# A nanobody against a Clostridium transglycosylase

The target is a transglycosylase from Clostridium, possibly a single domain of it: MKVYCDKCNKEFEINLLVEKVKGDVRRVYFKCPGCNTKYTSYYLNNKIEQRQLKMQKLMSNSAKLYVGSEKYLKNIEKLKNLTEENRVDMKRLKEMFGE

The starting nanobody, numbered sequentially along its chain: QVQLQESGGGLVQPGGSLRLSCAASGSISSINETGWYRQDPGKGRELVALIYSNGATNYAGSVKGRFTISRDNAKNTVYLEMSSLKPEDTAVYYCNAGSFLLNGGFEFFWGQGTQVTVSS

The two are predicted to dock like this:
Amino acid sequence: MKVYCDKCNKEFEINLLVEKVKGDVRRVYFKCPGCNTKYTSYYLNNKIEQRQLKMQKLMSNSAKLYVGSEKYLKNIEKLKNLTEENRVDMKRLKEMFGE
Amino acid sequence: QVQLQESGGGLVQPGGSLRLSCAASGSISSINETGWYRQDPGKGRELVALIYSNGATNYAGSVKGRFTISRDNAKNTVYLEMSSLKPEDTAVYYCNAGSFLLNGGFEFFWGQGTQVTVSS
Repeated sequence: MKVYCDKCNKEFEINLLVEKVKGDVRRVYFKCPGCNTKYTSYYLNNKIEQRQLKMQKLMSNSAKLYVGSEKYLKNIEKLKNLTEENRVDMKRLKEMFGE
Repeated sequence: QVQLQESGGGLVQPGGSLRLSCAASGSISSINETGWYRQDPGKGRELVALIYSNGATNYAGSVKGRFTISRDNAKNTVYLEMSSLKPEDTAVYYCNAGSFLLNGGFEFFWGQGTQVTVSS
């Protein structure tokens, strides 16, 4: 994905990087290759990552189902709920550890 | 925002071949799974072919041996090579991708569809 740096106006492709913050908390970020400005994308911890793995498995199981079937719709609802749980937890980590 | 754009549909005679393309653009950090689905008039969408993030594939029994799904990561494009086409393959073909976003979220994305018609 291409973006423009808001500091030096360089166009570049985003390459996500990960760094430790404290305990099991990690920061996902990218850098402008022109001016080296760091941009935080989101925060993770082990709980969030475990939910992402569960979401991946649920997605794989759902891909094989007839679209619109009862089981498909239940799985899509579960995916939406897990996504929201992670959004809330990521927001909380940003409030605790954001610069 | 993420967009999926299908192309390559058309009218072809039985026994013919077509190549469908699904190009992804937008704020995607990774594409986990991509599939081709098809929909007969008045019916729901059913899986035709699936390619997982690790490159493994899965096919509906009715197309196995005739269709091949592949991915070009450099172009963020997934292909469906269709050969030995039959009138029963006539449908609107949709691509779908499940992706984690740059903000850490997750979304399913559908294309607009491309018509494939197999008729004399």

All structures and changes in binding here are computed predictions, not measurements.

## CDR3 and CDR2 against the target's helices

The first variant combines F106I and F108N, and its predicted affinity falls far below that of the template, the best design so far, here the starting nanobody. In the template's CDR3 loop, Phe106 rests on the target's Met55, Met59 and Leu79, and Phe108 on Met59, Ile76 and Leu79. The variant cannot be placed reliably. Removing both rings probably leaves this greasy patch poorly covered, though neither swap can be blamed individually.

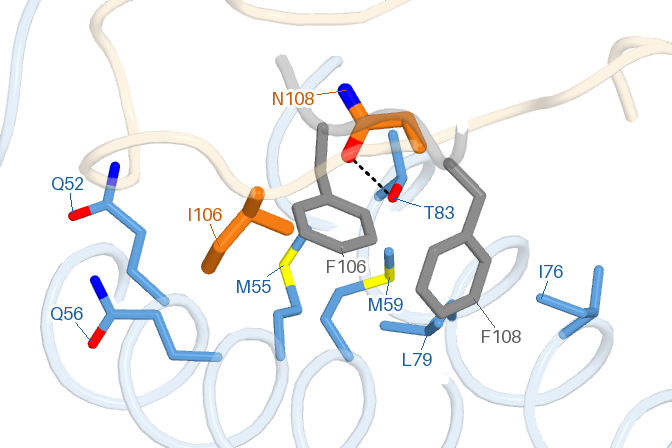
F106I and F108N near target Met55, Met59, Ile76 and Leu79, with old side chains gray, new ones orange and target residues blue. Only one of the repeated predictions is pictured each time, with dashes for its possible hydrogen bonds; the text goes by what most predictions agree on, which may be fewer bonds.

L50E with F108Y appears to impair binding in the model, and the pose becomes uncertain. The binder's Leu50, in CDR2, touches the target's Ala63, so glutamate would bring a charge to a nonpolar contact. Tyrosine keeps the ring at 108 but adds a hydroxyl. This pair alone cannot show which matters.

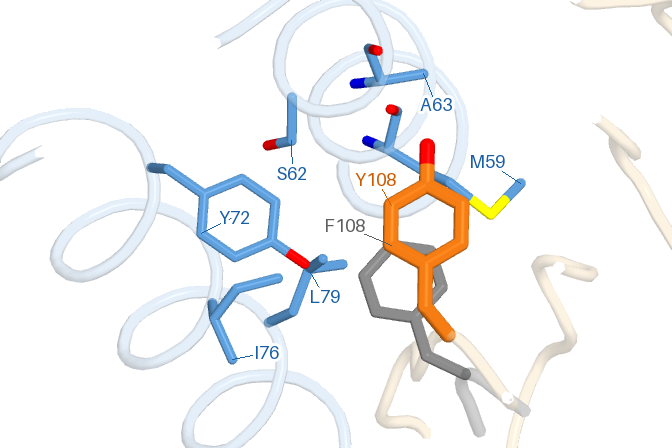
F108Y, laid onto the template's pose, near target Met59, Ile76 and Leu79.

## CDR1 and its neighbours

Versus the template, the E33L and L101F variant is predicted to be about as good a binder. In CDR1, Glu33 touches the target's Met59 and Ser60 and hydrogen-bonds to the latter; leucine keeps only the Met59 contact. Binder residue 101 just grazes target Tyr42 either way, while Leu50 newly reaches target Lys64. The hydrogen bond seems dispensable, or its loss is offset.

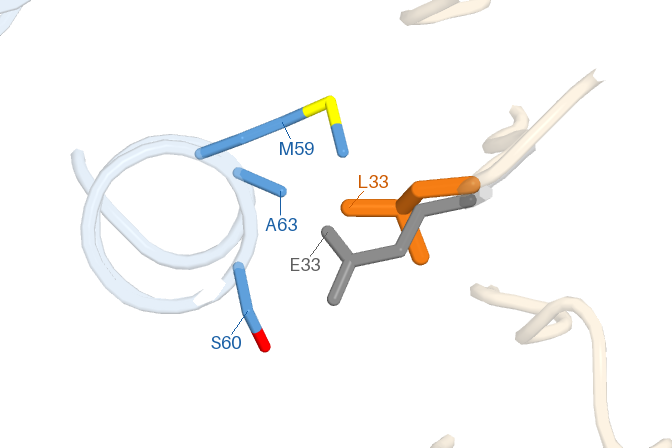
E33L beside target Met59, Ser60 and Ala63.

With S27Q, the binder's expected affinity sits alongside the template's. Ser27 in CDR1 only brushes the target's Met1, and the longer glutamine settles against it. This added contact brings no evident benefit, and the template stays.

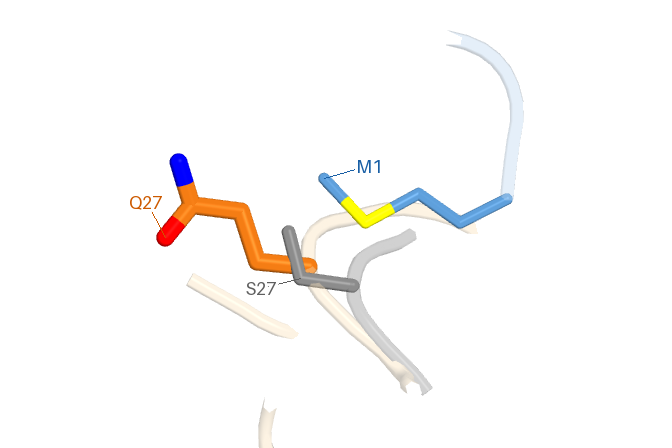
S27Q beside target Met1.

## CDR3 around target Ile14, Leu16 and Met59

The modelled binding of the L102F and F108E variant falls far short of the template's, with no dependable pose. The binder's Leu102 nestles among the target's Met1, Ile14 and Leu16, where a ring may be too bulky. Glutamate at 108 would meanwhile put a charge against hydrophobic helix residues. Either could be responsible.

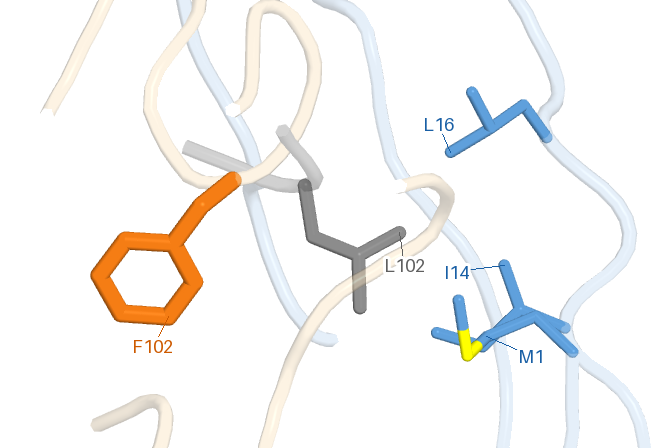
L102F among target Met1, Ile14 and Leu16.

For L102T alone, predicted affinity is diminished, and the binder's placement is again uncertain. Threonine is shorter and more polar than leucine, so the target's Met1, Ile14 and Leu16 probably favor a fully hydrophobic partner.

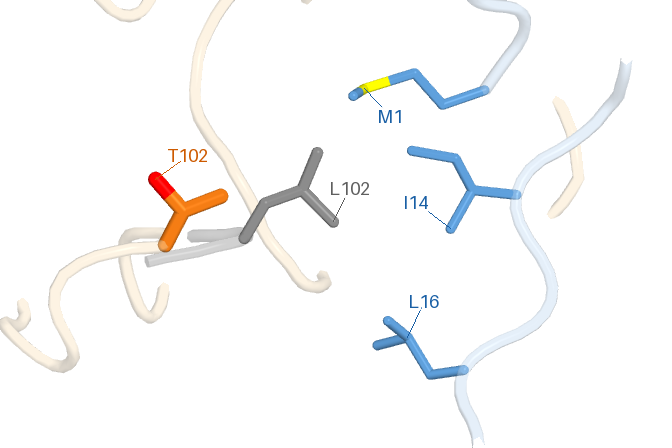
L102T near target Met1, Ile14 and Leu16.

G98S with L102I appears to improve computed binding. Gly98 in CDR3 scarcely reaches the target's Met59, whereas serine lies against it. Ile102 keeps target Ile14 and Leu16 but lets go of Met1, and the binder's Asn32 trades its Met59 contact for a hydrogen bond to target Gln56. The benefit cannot be divided between the swaps, and both enter the template.

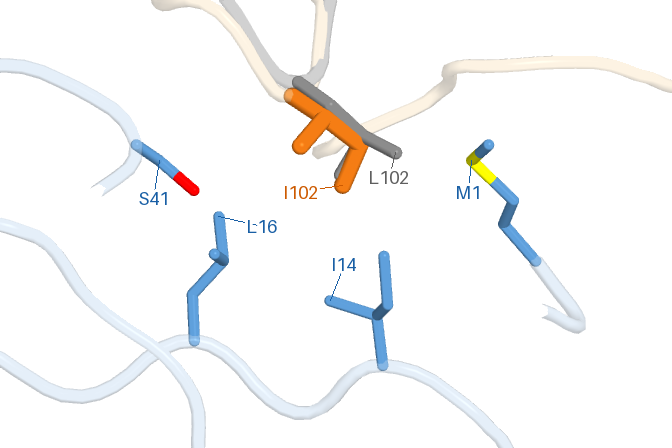
L102I among target Met1, Ile14, Leu16 and Ser41.

Versus this new template, the S98L variant is predicted to be much the weaker binder. Ser98 already meets the target's Met59, and with leucine no convincing complex emerges. Although leucine suits methionine chemically, a site that accepts glycine and serine probably lacks room for it.

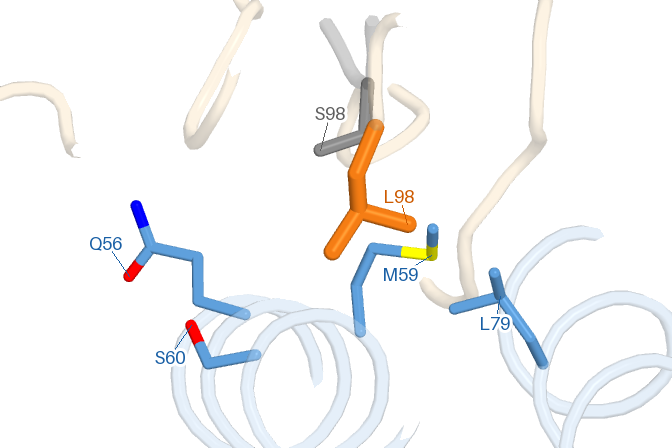
S98L, laid onto the template's pose, near target Gln56, Met59 and Ser60.

With I102L and N103R, the binder likely ranks far below the template in predicted affinity, and its pose is unresolved. Asn103 in CDR3 skims the target's Ser41, Tyr42 and Met90, where a long, charged arginine may not fit. Leucine at 102 contacted target Ile14 and Leu16 in the starting design, which casts suspicion on arginine without isolating it.

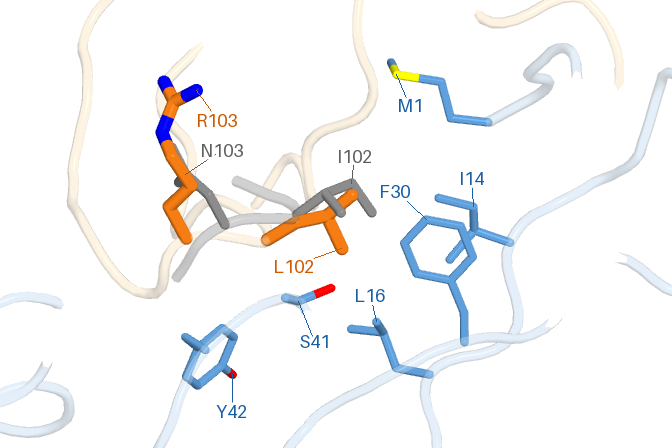
I102L and N103R near target Ile14, Leu16, Ser41 and Tyr42.

The I102L and F106L variant greatly underperforms the template in computed binding, and no reliable pose is found. Leucine at 106 remains hydrophobic but offers the target's Met55, Met59 and Leu79 less surface than a flat ring. That is a plausible cause, although reverting binder residue 102 may contribute.

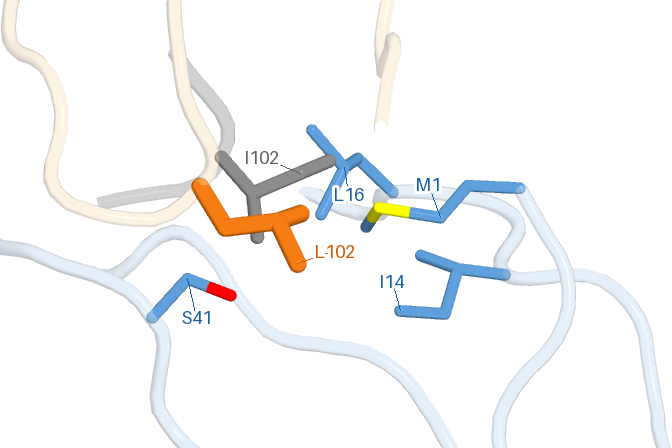
I102L among target Met1, Ile14, Leu16 and Ser41.

## CDR1 and the base of CDR3

For S27L with E33L, predicted affinity is improved. Leu27 takes over Ser27's contact with the target's Met1, which the binder's Ile102 now reaches too. Leu33 stays on target Met59, giving up Glu33's contact with Ser60 and the hydrogen bond to its backbone. Leucine beside methionine is a good hydrophobic match at both sites. E33L was neutral in an earlier pairing, hinting at a role for Leu27, but the background differs. Both swaps carry forward.

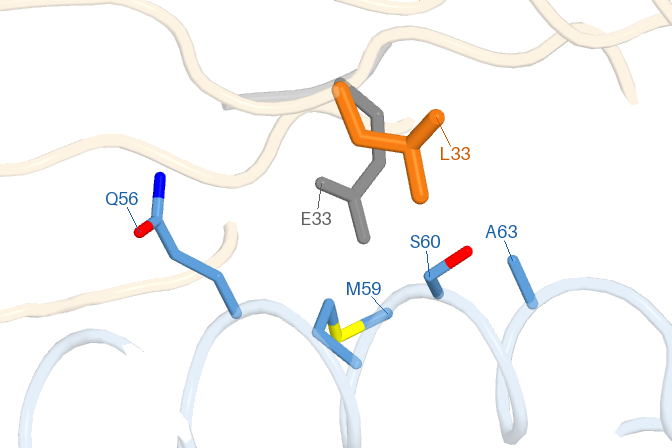
E33L near target Gln56, Met59, Ser60 and Ala63.

A97S appears to strengthen modelled binding. Neither alanine nor serine at this position at the base of CDR3 keeps steady contact with the target, so contacts do not explain the gain. An effect on the loop's shape is conceivable. Ser97 joins the template.

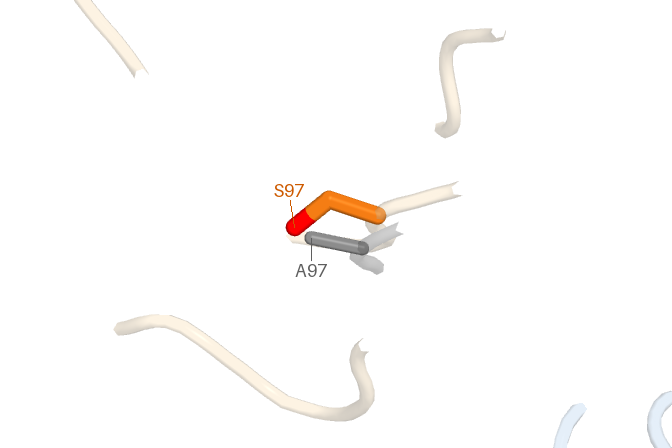
A97S, with no target residue near enough to draw.

## CDR3 along the target's helices

Versus the template, the G104P variant is expected to bind far more weakly. The binder's Gly104 lightly touches the target's Tyr42, Gln52 and Met90, and proline leaves the pose in doubt. Glycine allows backbone angles that proline forbids, so the swap may distort the loop between Ile102 and Phe106.

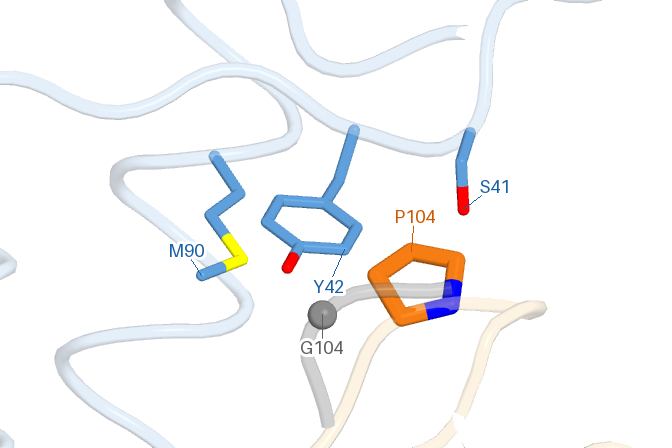
G104P near target Ser41, Tyr42 and Met90.

With F106D, the binder ranks far below the template in predicted binding and cannot be positioned with confidence. Aspartate replaces the ring on the target's Met55, Met59 and Leu79 with a short, charged group that is costly to bury. This single swap shows that the position matters in its own right, and fits the earlier losses involving isoleucine and leucine here.

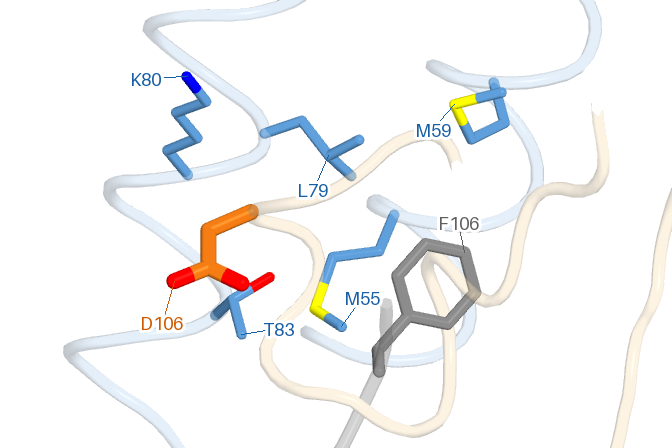
F106D, laid onto the template's pose, near target Met55, Met59 and Leu79.

The F108S variant's computed binding roughly parallels the template's. Serine loses Phe108's contacts with the target's Ile76 and Leu79 and only grazes Met59. Lying on a hydrophobic patch evidently does not make a ring essential. In hindsight, the partner swaps may explain the earlier losses involving 108, although asparagine and glutamate are not tested alone. The template keeps Phe108.

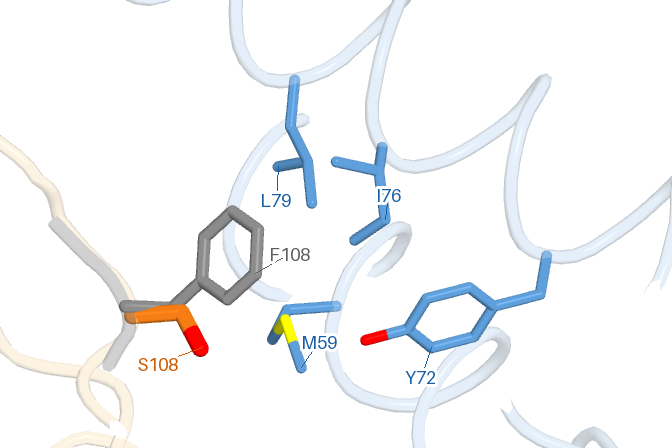
F108S near target Met59, Tyr72, Ile76 and Leu79.

For L27F with F108Y, predicted affinity is about unchanged, so neither is adopted. Phe27 touches the target's Met1 as leucine does, though the binder's Ile102 loses that contact. Tyr108 preserves the contacts with target Met59, Ile76 and Leu79. Its tolerance here suggests that L50E drove the loss in the earlier pair.

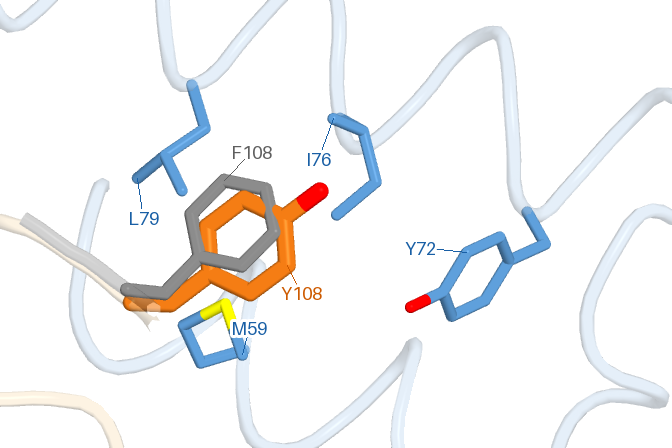
F108Y against target Met59, Tyr72, Ile76 and Leu79.

F100L appears to impair predicted binding severely. Phe100 lies on the target's Gln52 and Gln56; leucine keeps Gln56 but shifts to Met55 and Met59. The binder also loses Asn32's hydrogen bond to Gln56 and Phe108's contact with Leu79. The ring probably suits the flat glutamine amides and helps seat its neighbours, which new hydrophobic contacts do not make up for.

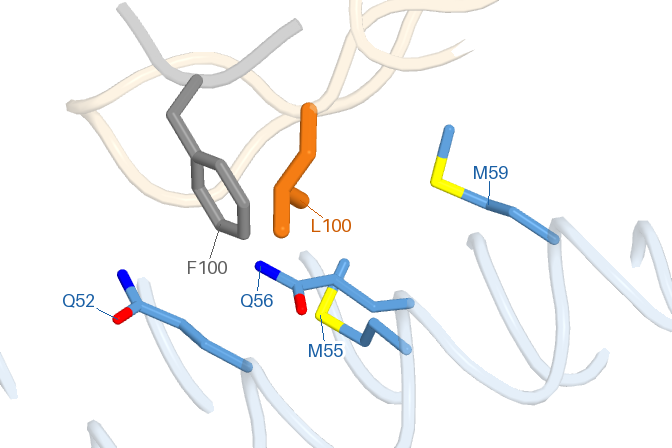
F100L near target Gln52, Met55, Gln56 and Met59.

Versus the template, the I102L and G104P variant is modelled as a far weaker binder, with no trustworthy pose. Ile102's contacts with target Met1, Ile14 and Leu16 are ones leucine can also make. Proline, replacing the glycine beside target Tyr42, Gln52 and Met90, causes a large loss alone and is probably enough to explain this one.

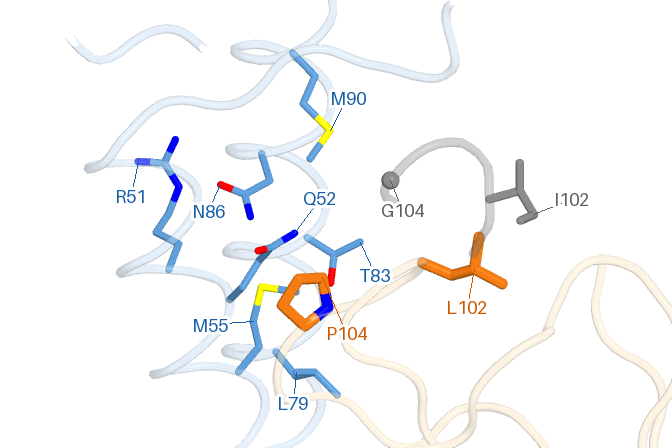
I102L and G104P, laid onto the template's pose, with target Gln52, Met55 and Met90 among the residues drawn.

## The whole interface

The best design carries S27L, E33L, A97S, G98S and L102I, has a confidently modelled interface and is predicted to bind far better than the starting nanobody: QVQLQESGGGLVQPGGSLRLSCAASGLISSINLTGWYRQDPGKGRELVALIYSNGATNYAGSVKGRFTISRDNAKNTVYLEMSSLKPEDTAVYYCNSSSFLINGGFEFFWGQGTQVTVSS

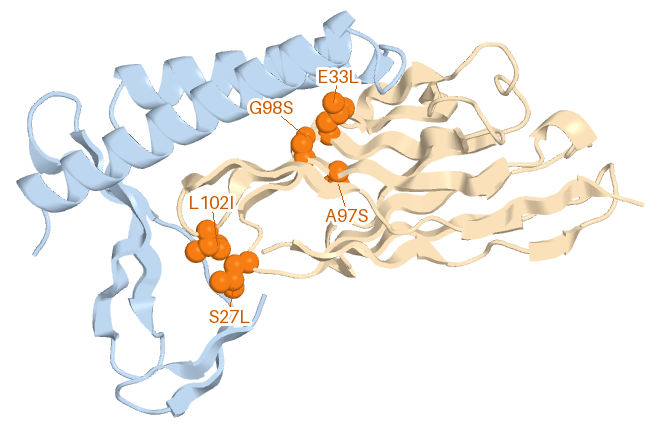
The final complex, with the target pale blue, the binder pale orange and side chains that differ from the start as orange spheres.

The predictions favor a binder anchored by CDR3, with Phe100 on the target's Gln52 and Gln56, Phe106 on Met55, Met59 and Leu79, and a hydrophobic residue such as Ile102 on Met1, Ile14 and Leu16. They favor a small residue at 98, glycine at 104 and serine at 97. In CDR1, leucines at 27 and 33, adopted together, meet the target's Met1 and Met59. Position 108 is more forgiving, accepting serine or tyrosine.

The binder's Leu50 lies on target Ala63 and Lys64. Its framework residues Tyr37, Arg45, Glu46, Leu47 and Trp110 hold the target's stretch from Ala63 to Val67, partly through hydrogen bonds to the backbone, but their preferences are untested.

The predictions argue against leucine at 98 or 100, threonine at 102, proline at 104 and aspartate at 106. On evidence from paired swaps only, they also discourage aliphatic replacements for Phe106, glutamate at 50 and arginine at 103.